The target was centrosome-associated protein 350, represented by this sequence: GSSGSSGVEHEQQVTESPSLASVPTADELFDFHIGDRVLIGNVQPGILRFKGETSFAKGFWAGVELDKPEGNNNGTYDGIAYFECKEKHGIFAPPQKISHIPENFDDYVDINEDEDSGPSSG

The starting binder was a nanobody of 123 residues: QVQLQESGGGLVQAGDSLRLSCAASGRISSSYAMGWFRQAPGKEREFVAASGWSTYYADSVKGRFTISRNNAKNTVYLQMNSLKPEDTAVYYCVADRDSDAFYIVGDTVIDYWGQGTQVTVSS

Here is the predicted structure of the unmutated complex.
């Protein structure tokens, strides 16, 4: 008989994602400045407090202080402070999730001044 | 419309194994990162595992759970060995185009979520 099969084989196919290890990360937020009003996911407003590389993951990252406590940190991750904000107001996201606030966003925020906003279903 | 469909949950005893599957449809391609979060009763959702540019595991499951992926079927799997009562939770499949660092970004910025499948581990 032929050689036996490996006992650790599974239906495992690792996607061929690009490797970024040897090239410095470009400033993918060059059009943004610390202190700018930004949106995360085109819907959640906040203030850009950090942009750059981090110790927790490869790539370029934004740190944002959200207006509402819908984040998951206070600006510190894994013992390293990248910025400072109230607990649950901080969030880190890749640059693709960050956008400038449209000129009419103050009108949008006024419309959303909703004291009894329940979560949407889903 | 992009959808994620979980399967494979159920009731098992401590020490048992289960394999969860999550099939992606719509525009989710093999370039999307996919992974799992879970939510135990009365707890916040927590990261479990991710398969993207790299493979990541929460410390609480490392060595017991294995994430794998079949790109041709656009399906991600979570092999869960040596289950403990603490693993009891609803397990959610997730997918995102822009990040595989789900342990950082959390549930606020991940684009696609399944409806969840219940895993219950009795002692």
């Amino acid at each position: 008989g032929s050689s036996g099969s490996s006992g650790v084989e599974h239906e495992q196919q690792v996607t061929e994602s690009p490797s970024l290890a040897s090239v410095p990360t470009a400033d993918e937020l060059f059009d943004f400045h610390i202190g700018d009003r930004v949106l995360i996911g085109n819907v959640q407003p906040g203030i850009l407090r950090f942009k750059g590389e981090t110790s927790f993951a490869k790539g370029f990252w934004a740190g944002v202080e959200l207006d509402k406590p819908e984040g998951n940190n206070n600006g510190t991750y894994d013992g390293i402070a990248y910025f400072e904000c109230k607990e649950k107001h901080g969030i880190f996201a890749p640059p693709q999730k960050i956008s400038h606030i449209p000129e009419n966003f103050d009108d949008y925020v006024d419309i959303n001044e909703d004291e009894d906003s329940g979560p949407s279903s889903g | 419309q992009v959808q994620l469909q979980e399967s494979g949950g159920g009731l098992v005893q401590a020490g048992d194994s289960l394999r969860l599957s999550c099939a992606a449809s719509g525009r989710i391609s093999s370039s999307y990162a996919m992974g799992w979060f879970r939510q135990a009763p009365g707890k916040e959702r927590e990261f479990v595992a991710a398969s993207g540019w790299s493979t990541y595991y929460a410390d609480s499951v490392k060595g017991r759970f294995t994430i794998s992926r079949n790109n041709a079927k656009n399906t991600v799997y979570l092999q869960m060995n040596s289950l403990k009562p603490e693993d009891t939770a609803v397990y959610y499949c997730v997918a995102d185009r822009d990040s595989d660092a789900f342990y950082i970004v959390g549930d606020t910025v991940i684009d696609y979520w399944g409806q969840g499948t219940q895993v219950t581990v009795s002692s």

Residues are numbered sequentially along each chain, not by an antibody scheme. The site on the target offered an aromatic patch of F56, W61, Y77 and F92, an aliphatic surface at I40 and I91, and a positive charge at K97. The nanobody met these almost entirely through its CDR3 loop, with an additional salt bridge from its framework residue E44 to target K88. All structures and binding changes here were computed, and none was measured in the lab. Each step was made on the current lead, which at first was the starting design.

The first step was D111E, in CDR3, where the aspartate formed a salt bridge with target K97. The calculation strongly disfavored it, and the variant could not be placed reliably on the target. Glutamate keeps the charge and adds a methylene group, so the reach of the side chain probably mattered as well as its charge.

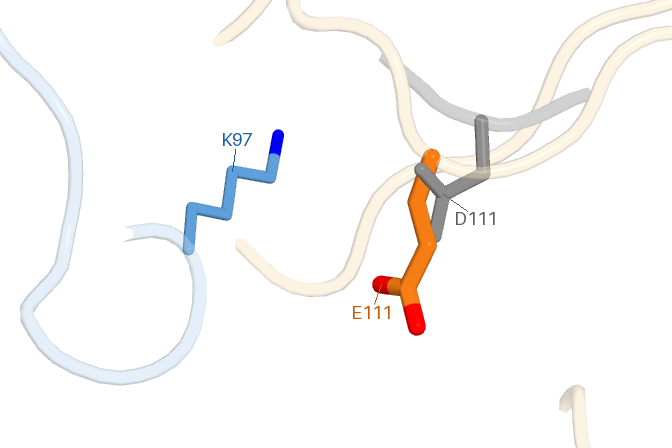
D111E beside target K97, with the old side chain gray, the new one orange and target residues blue, as in all close-ups. The close-ups each come from a single predicted structure, whose polar contacts are dashed; some don't hold up in repeat predictions, and the text doesn't count them.

Next came I104N. This CDR3 isoleucine lay against target F56, W61, Y77 and F92, while its backbone hydrogen-bonded to target N72. The substitution was predicted to impair binding severely, and no dependable complex emerged. Asparagine is similar in size but polar, and presumably made a poor partner for the aromatic rings.

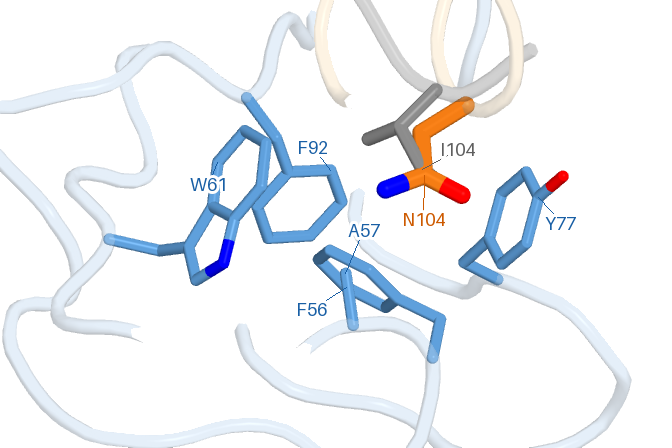
I104N laid onto the earlier pose, with target F56, A57, W61, Y77 and F92.

A101I enlarged a CDR3 alanine that rested on target W61. It was disfavored, and the binder's placement became uncertain. Isoleucine branches right next to the backbone, which may have crowded this part of the loop.

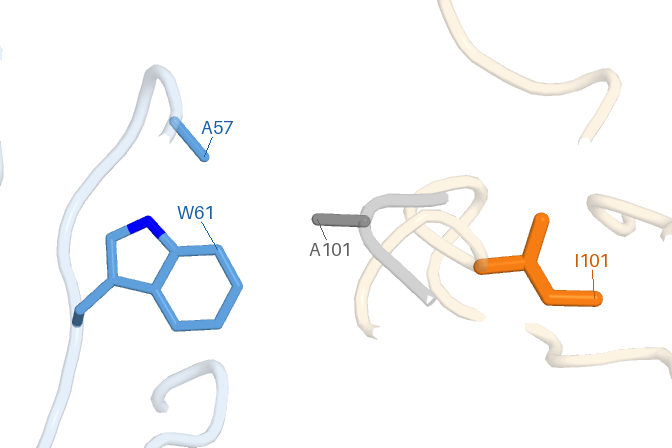
A101I laid onto the earlier pose, with target A57 and W61.

A101M replaced the same alanine, beside target W61, with a longer chain. Predicted binding was essentially unchanged, and the starting design remained the current lead. In a shifted pose, the methionine touched target A57 as well as W61, while binder I104 lost contact with target F92. A flexible, unbranched chain apparently fitted where isoleucine had not, though for no net gain.

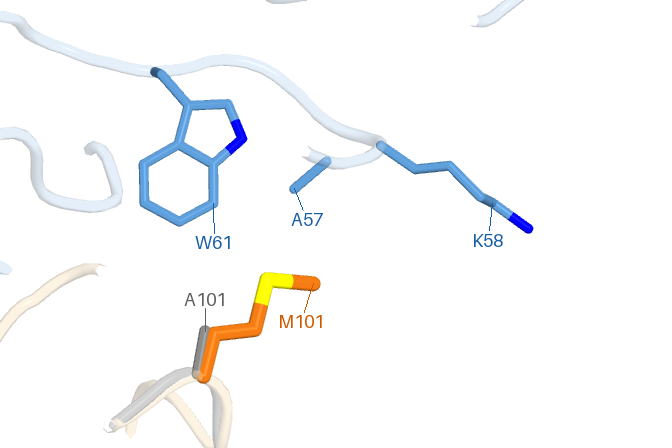
A101M near target A57, K58 and W61, with the old binder laid onto the new pose.

G106S+T108W changed two CDR3 positions. G106 only grazed target N72, whereas T108 lay against target I91 and hydrogen-bonded to the backbone of target E70. The pair was predicted to improve binding and became the current lead. The binder repositioned, and W108 spread across target I40, Q44, L66, E70 and I91, retaining the backbone hydrogen bond. S106 merely brushed the target. Tryptophan can cover a broad surface while donating a hydrogen bond, a plausible source of the gain, although neither substitution was tested alone.

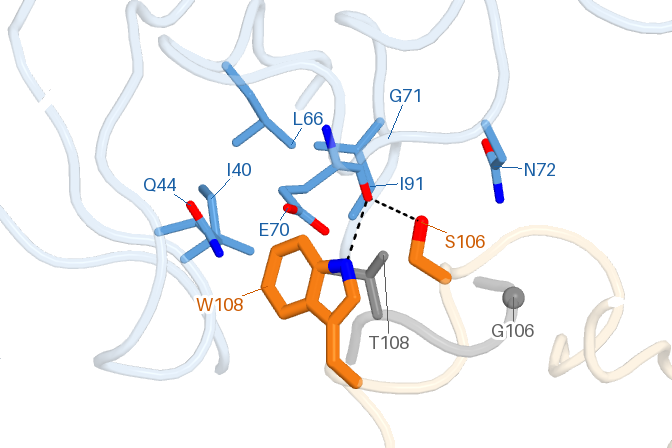
G106S+T108W with target I40, Q44, L66, E70, G71, N72 and I91.

S106P then replaced the new serine, which made only glancing contact with target E70, G71, N72 and I91. The calculation strongly favored it, so the current lead now carried P106 and W108. The pose moved again, and the proline settled against target I91. Its ring supplies nonpolar surface and restricts the backbone, so it may have held the loop in a shape suited to the site.

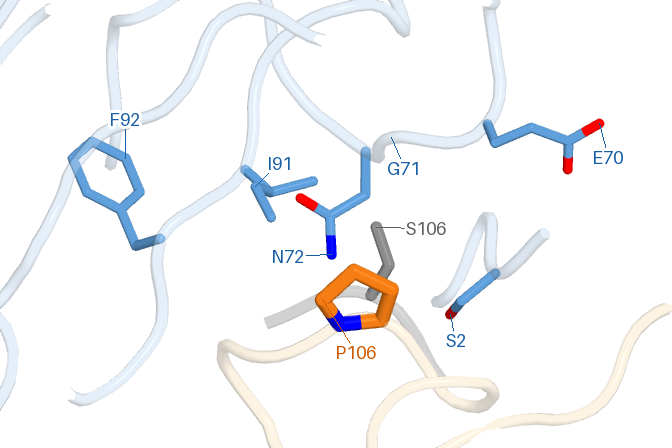
S106P with target E70, G71, N72, I91 and F92.

S31N+W53S altered the other loops. In the current lead, S31 of CDR1 touched target S19, and W53 of CDR2 lay on target L20, V23 and P24. The calculation was indifferent to the pair, which was not kept. The pose shifted, and neither new residue held a lasting contact. That even a tryptophan could go suggested that these contacts with the target's N-terminal stretch contributed little.

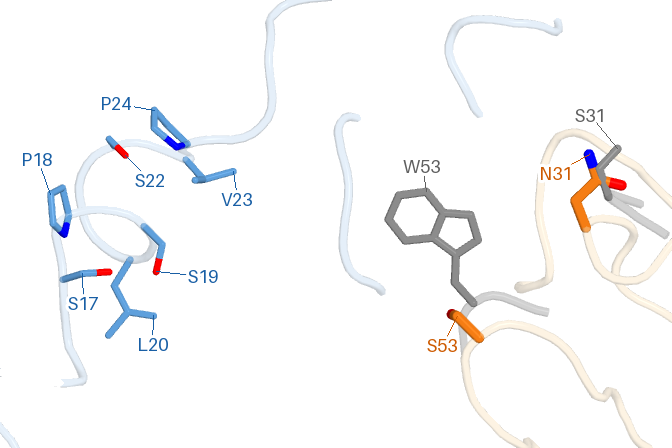
S31N+W53S with target S19, L20, V23 and P24.

Back in CDR3, the next step was Y103R+D107G. Y103 touched target V8 and H10 and hydrogen-bonded to H10 and the backbone of target F56, while D107 had no stable partner on the target. Predicted binding was greatly impaired, leaving no trustworthy pose to inspect. Losing the aromatic ring, making the loop more positive or loosening it with glycine could each have contributed.

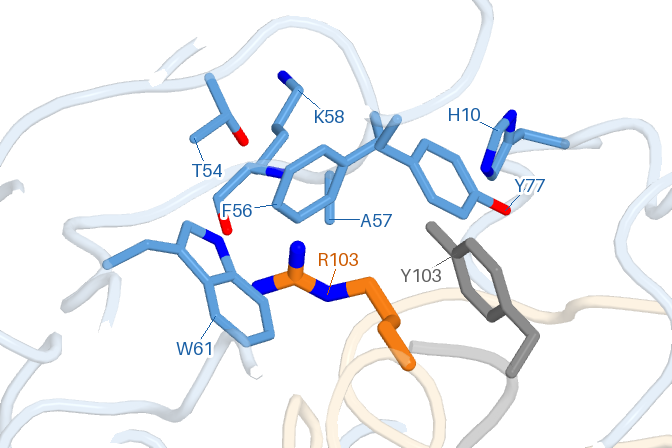
Y103R laid onto the earlier pose, with target H10, F56, K58, W61 and Y77.

A33F+D96W introduced two large aromatic residues. A33, in CDR1, did not consistently reach the target, and D96, in CDR3, formed a salt bridge with target K97. This combination was heavily disfavored and gave no well-defined complex. Tryptophan cannot form that salt bridge, and the added bulk at either position might also have disturbed the binder's own loops.

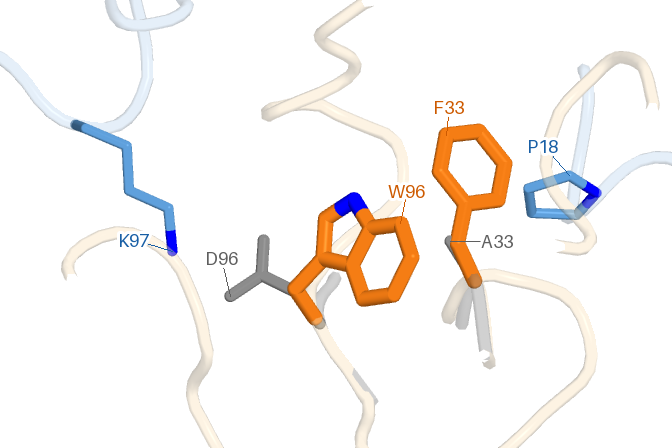
A33F+D96W laid onto the earlier pose, with target P18 and K97.

I104L exchanged isoleucine for its isomer. At this stage I104 contacted target F56, W61 and Y77, with its backbone bonded to target N72. The substitution was predicted to impair binding. Leucine kept all of those partners in a shifted pose, so the contacts alone did not explain the result. Perhaps the aromatic patch was sensitive to where the side chain branched.

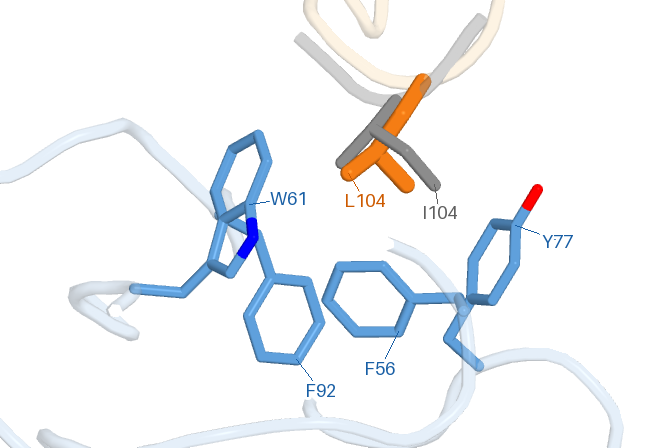
I104L among target F56, W61, Y77 and F92.

A33L+Y103V revisited the CDR1 alanine, which lacked a regular target contact, and the tyrosine that engaged target V8, H10 and the F56 backbone. The calculation disfavored it by a wide margin. L33 found no steady partner, and V103 only skimmed target Y77. As the binder moved, its P106 gained contact with target G71 and N72, but its D98 lost target Q96 and K97, salt bridge included. Valine may have been too short to replace the ring, though L33 could also have caused the rearrangement.

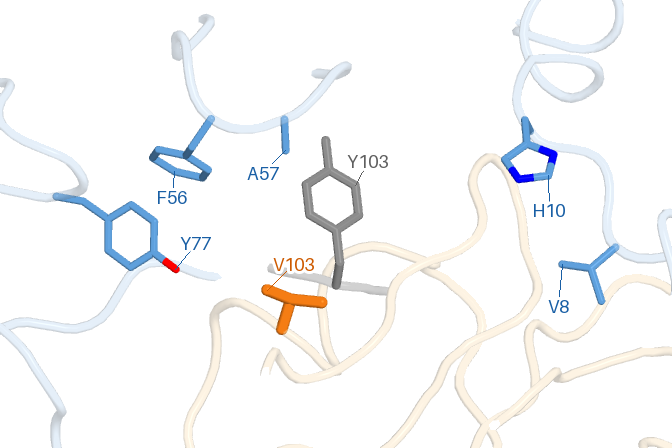
Y103V with target V8, H10, F56, A57 and Y77.

S51T+S99K changed a CDR2 serine with no persistent target contact and a CDR3 serine that rested on target P94. It was predicted to impair binding sharply. T51 still had no steady partner, while K99 reached target W61 as well as P94. The pose shifted, and binder D98 no longer nestled against target K97. A long, positive side chain may have disturbed the acidic residues gathered around that lysine, but a role for T51 could not be excluded.

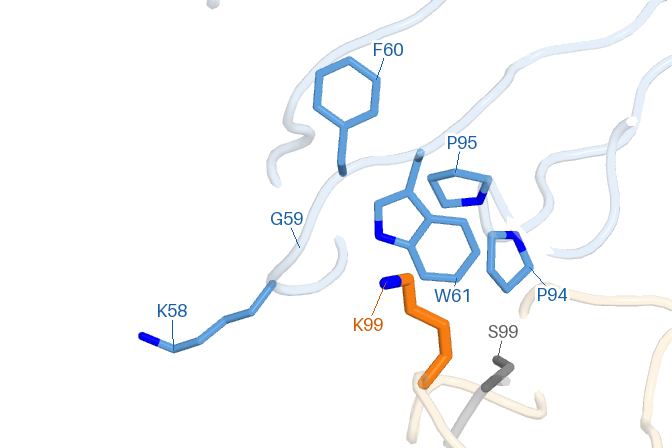
S99K with target K58, F60, W61, P94 and P95.

Y103F+D107Q removed the hydroxyl from the tyrosine that met target V8, H10 and the F56 backbone, and neutralized an aspartate with no lasting target contact. The pair was favored by the calculation and joined P106 and W108 in the current lead. F103 gave up the tyrosine's hydrogen bonds and lay against target F56 and Y77, and binder I104 regained target F92. Q107 had no stable contact. A purely nonpolar ring probably suited the aromatic patch, although removing the charge at 107 might have helped too.

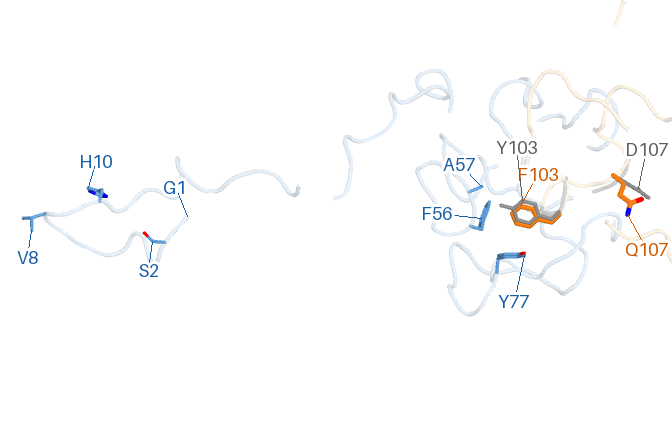
Y103F+D107Q with target V8, H10, F56, A57 and Y77.

In S31T+P106L, the CDR1 serine no longer had a steady target contact, and the CDR3 proline sat on target I91. The calculation predicted much weaker binding. In the altered pose, T31 touched target S19 and L106 touched target G71 and I91. Binder W108 picked up target G41 but lost its hydrogen bond to the backbone of target E70. Since leucine is also nonpolar, this fitted the idea that proline helped by shaping the loop, with the caveat that position 31 changed as well.

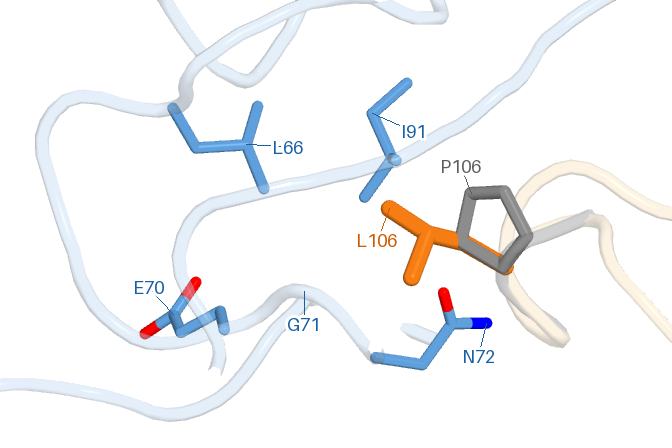
P106L near target E70, G71, N72 and I91, with the old binder laid onto the new pose.

V109P placed a proline farther along CDR3, where the valine leaned on target K97 and hydrogen-bonded to it through the backbone. It was strongly disfavored, and no reliable binding arrangement was found. Proline lacks an amide hydrogen and limits backbone angles, so it may have broken that bond or bent the loop away.

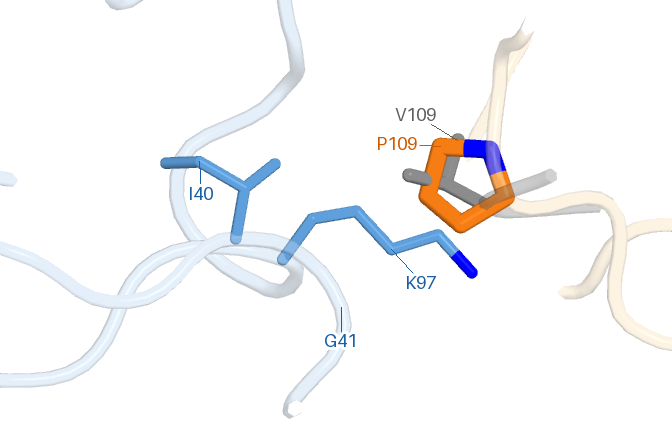
V109P laid onto the earlier pose, with target I40, G41 and K97.

I104G+V105I changed two CDR3 neighbors. I104 lay among target F56, W61, Y77 and F92, and V105 touched target W61. Predicted binding fell steeply. The pose shifted, with I105 still on W61 and G104 retaining only the backbone hydrogen bond to target N72. Emptying the aromatic patch was the likeliest cause, in line with the earlier substitutions at 104, though V105I was never tried separately.

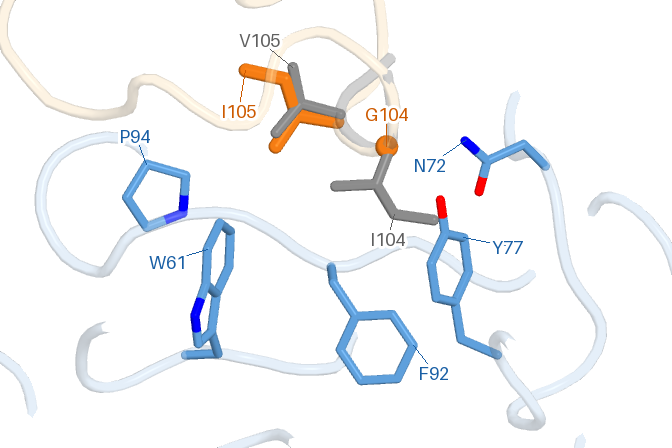
I104G+V105I near target W61, N72, Y77 and F92, with the old binder laid onto the new pose.

I104D put a carboxylate in place of the same isoleucine among the target's aromatic rings. The calculation disfavored it severely and could not settle on a pose. Burying a charge against nonpolar surface means stripping away its water with little in return, which probably accounted for the result.

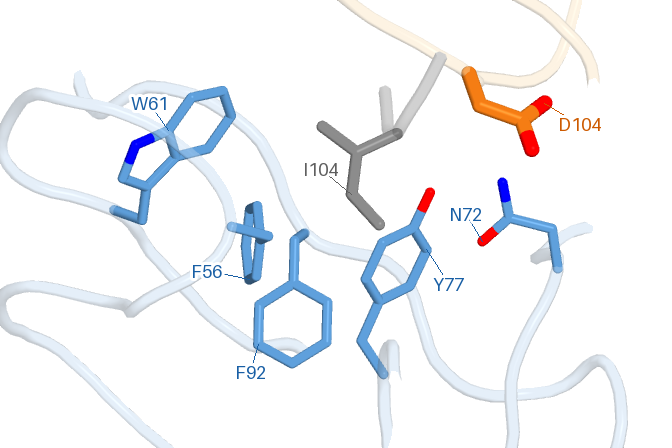
I104D with target F56, W61, N72, Y77 and F92.

D98T replaced a CDR3 aspartate that lay against target P94, Q96 and K97 and formed a salt bridge with the lysine. It was predicted to impair binding. Threonine stayed in touch with P94 and Q96 but lost K97, suggesting that the charge pairing mattered even with other aspartates nearby.

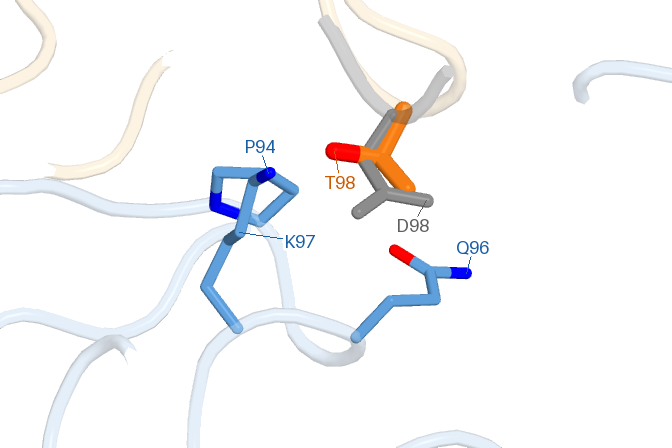
D98T near target P94, Q96 and K97, with the old binder laid onto the new pose.

The best design overall carried Y103F+G106P+D107Q+T108W and was predicted to bind far better than the start, with a confidently modelled interface. Its sequence was: QVQLQESGGGLVQAGDSLRLSCAASGRISSSYAMGWFRQAPGKEREFVAASGWSTYYADSVKGRFTISRNNAKNTVYLQMNSLKPEDTAVYYCVADRDSDAFFIVPQWVIDYWGQGTQVTVSS

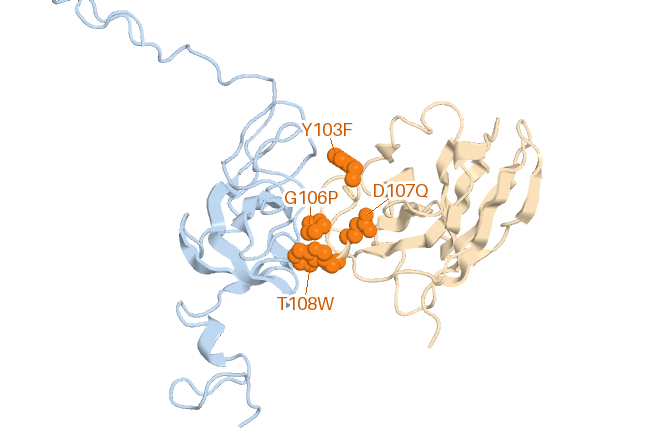
The whole final complex, with the target pale blue, the binder pale orange and the side chains that differ from the start as orange spheres.

For this target, the predictions favored an interface carried by CDR3. At the aromatic patch they preferred isoleucine at binder position 104, over even leucine, with phenylalanine at 103 against target F56 and Y77, and binder A101 and V105 on target W61. Along the neighboring surface they favored proline at 106 on target I91, and a design with tryptophan at 108, covering target I40, Q44 and L66 and hydrogen-bonding to the E70 backbone. Around target K97 they favored aspartates at binder positions 96, 98 and 111, a valine at 109 whose backbone could hydrogen-bond to the lysine, and a small serine at 99 on target P94.

The predictions argued against a polar, charged or absent side chain at 104, isoleucine at 101, proline at 109, a longer acid at 111 and loss of the charge at 98. Less directly, since the substitutions came in pairs, they also argued against a nonaromatic residue at 103, leucine at 106, lysine at 99 and bulk at 33 or 96.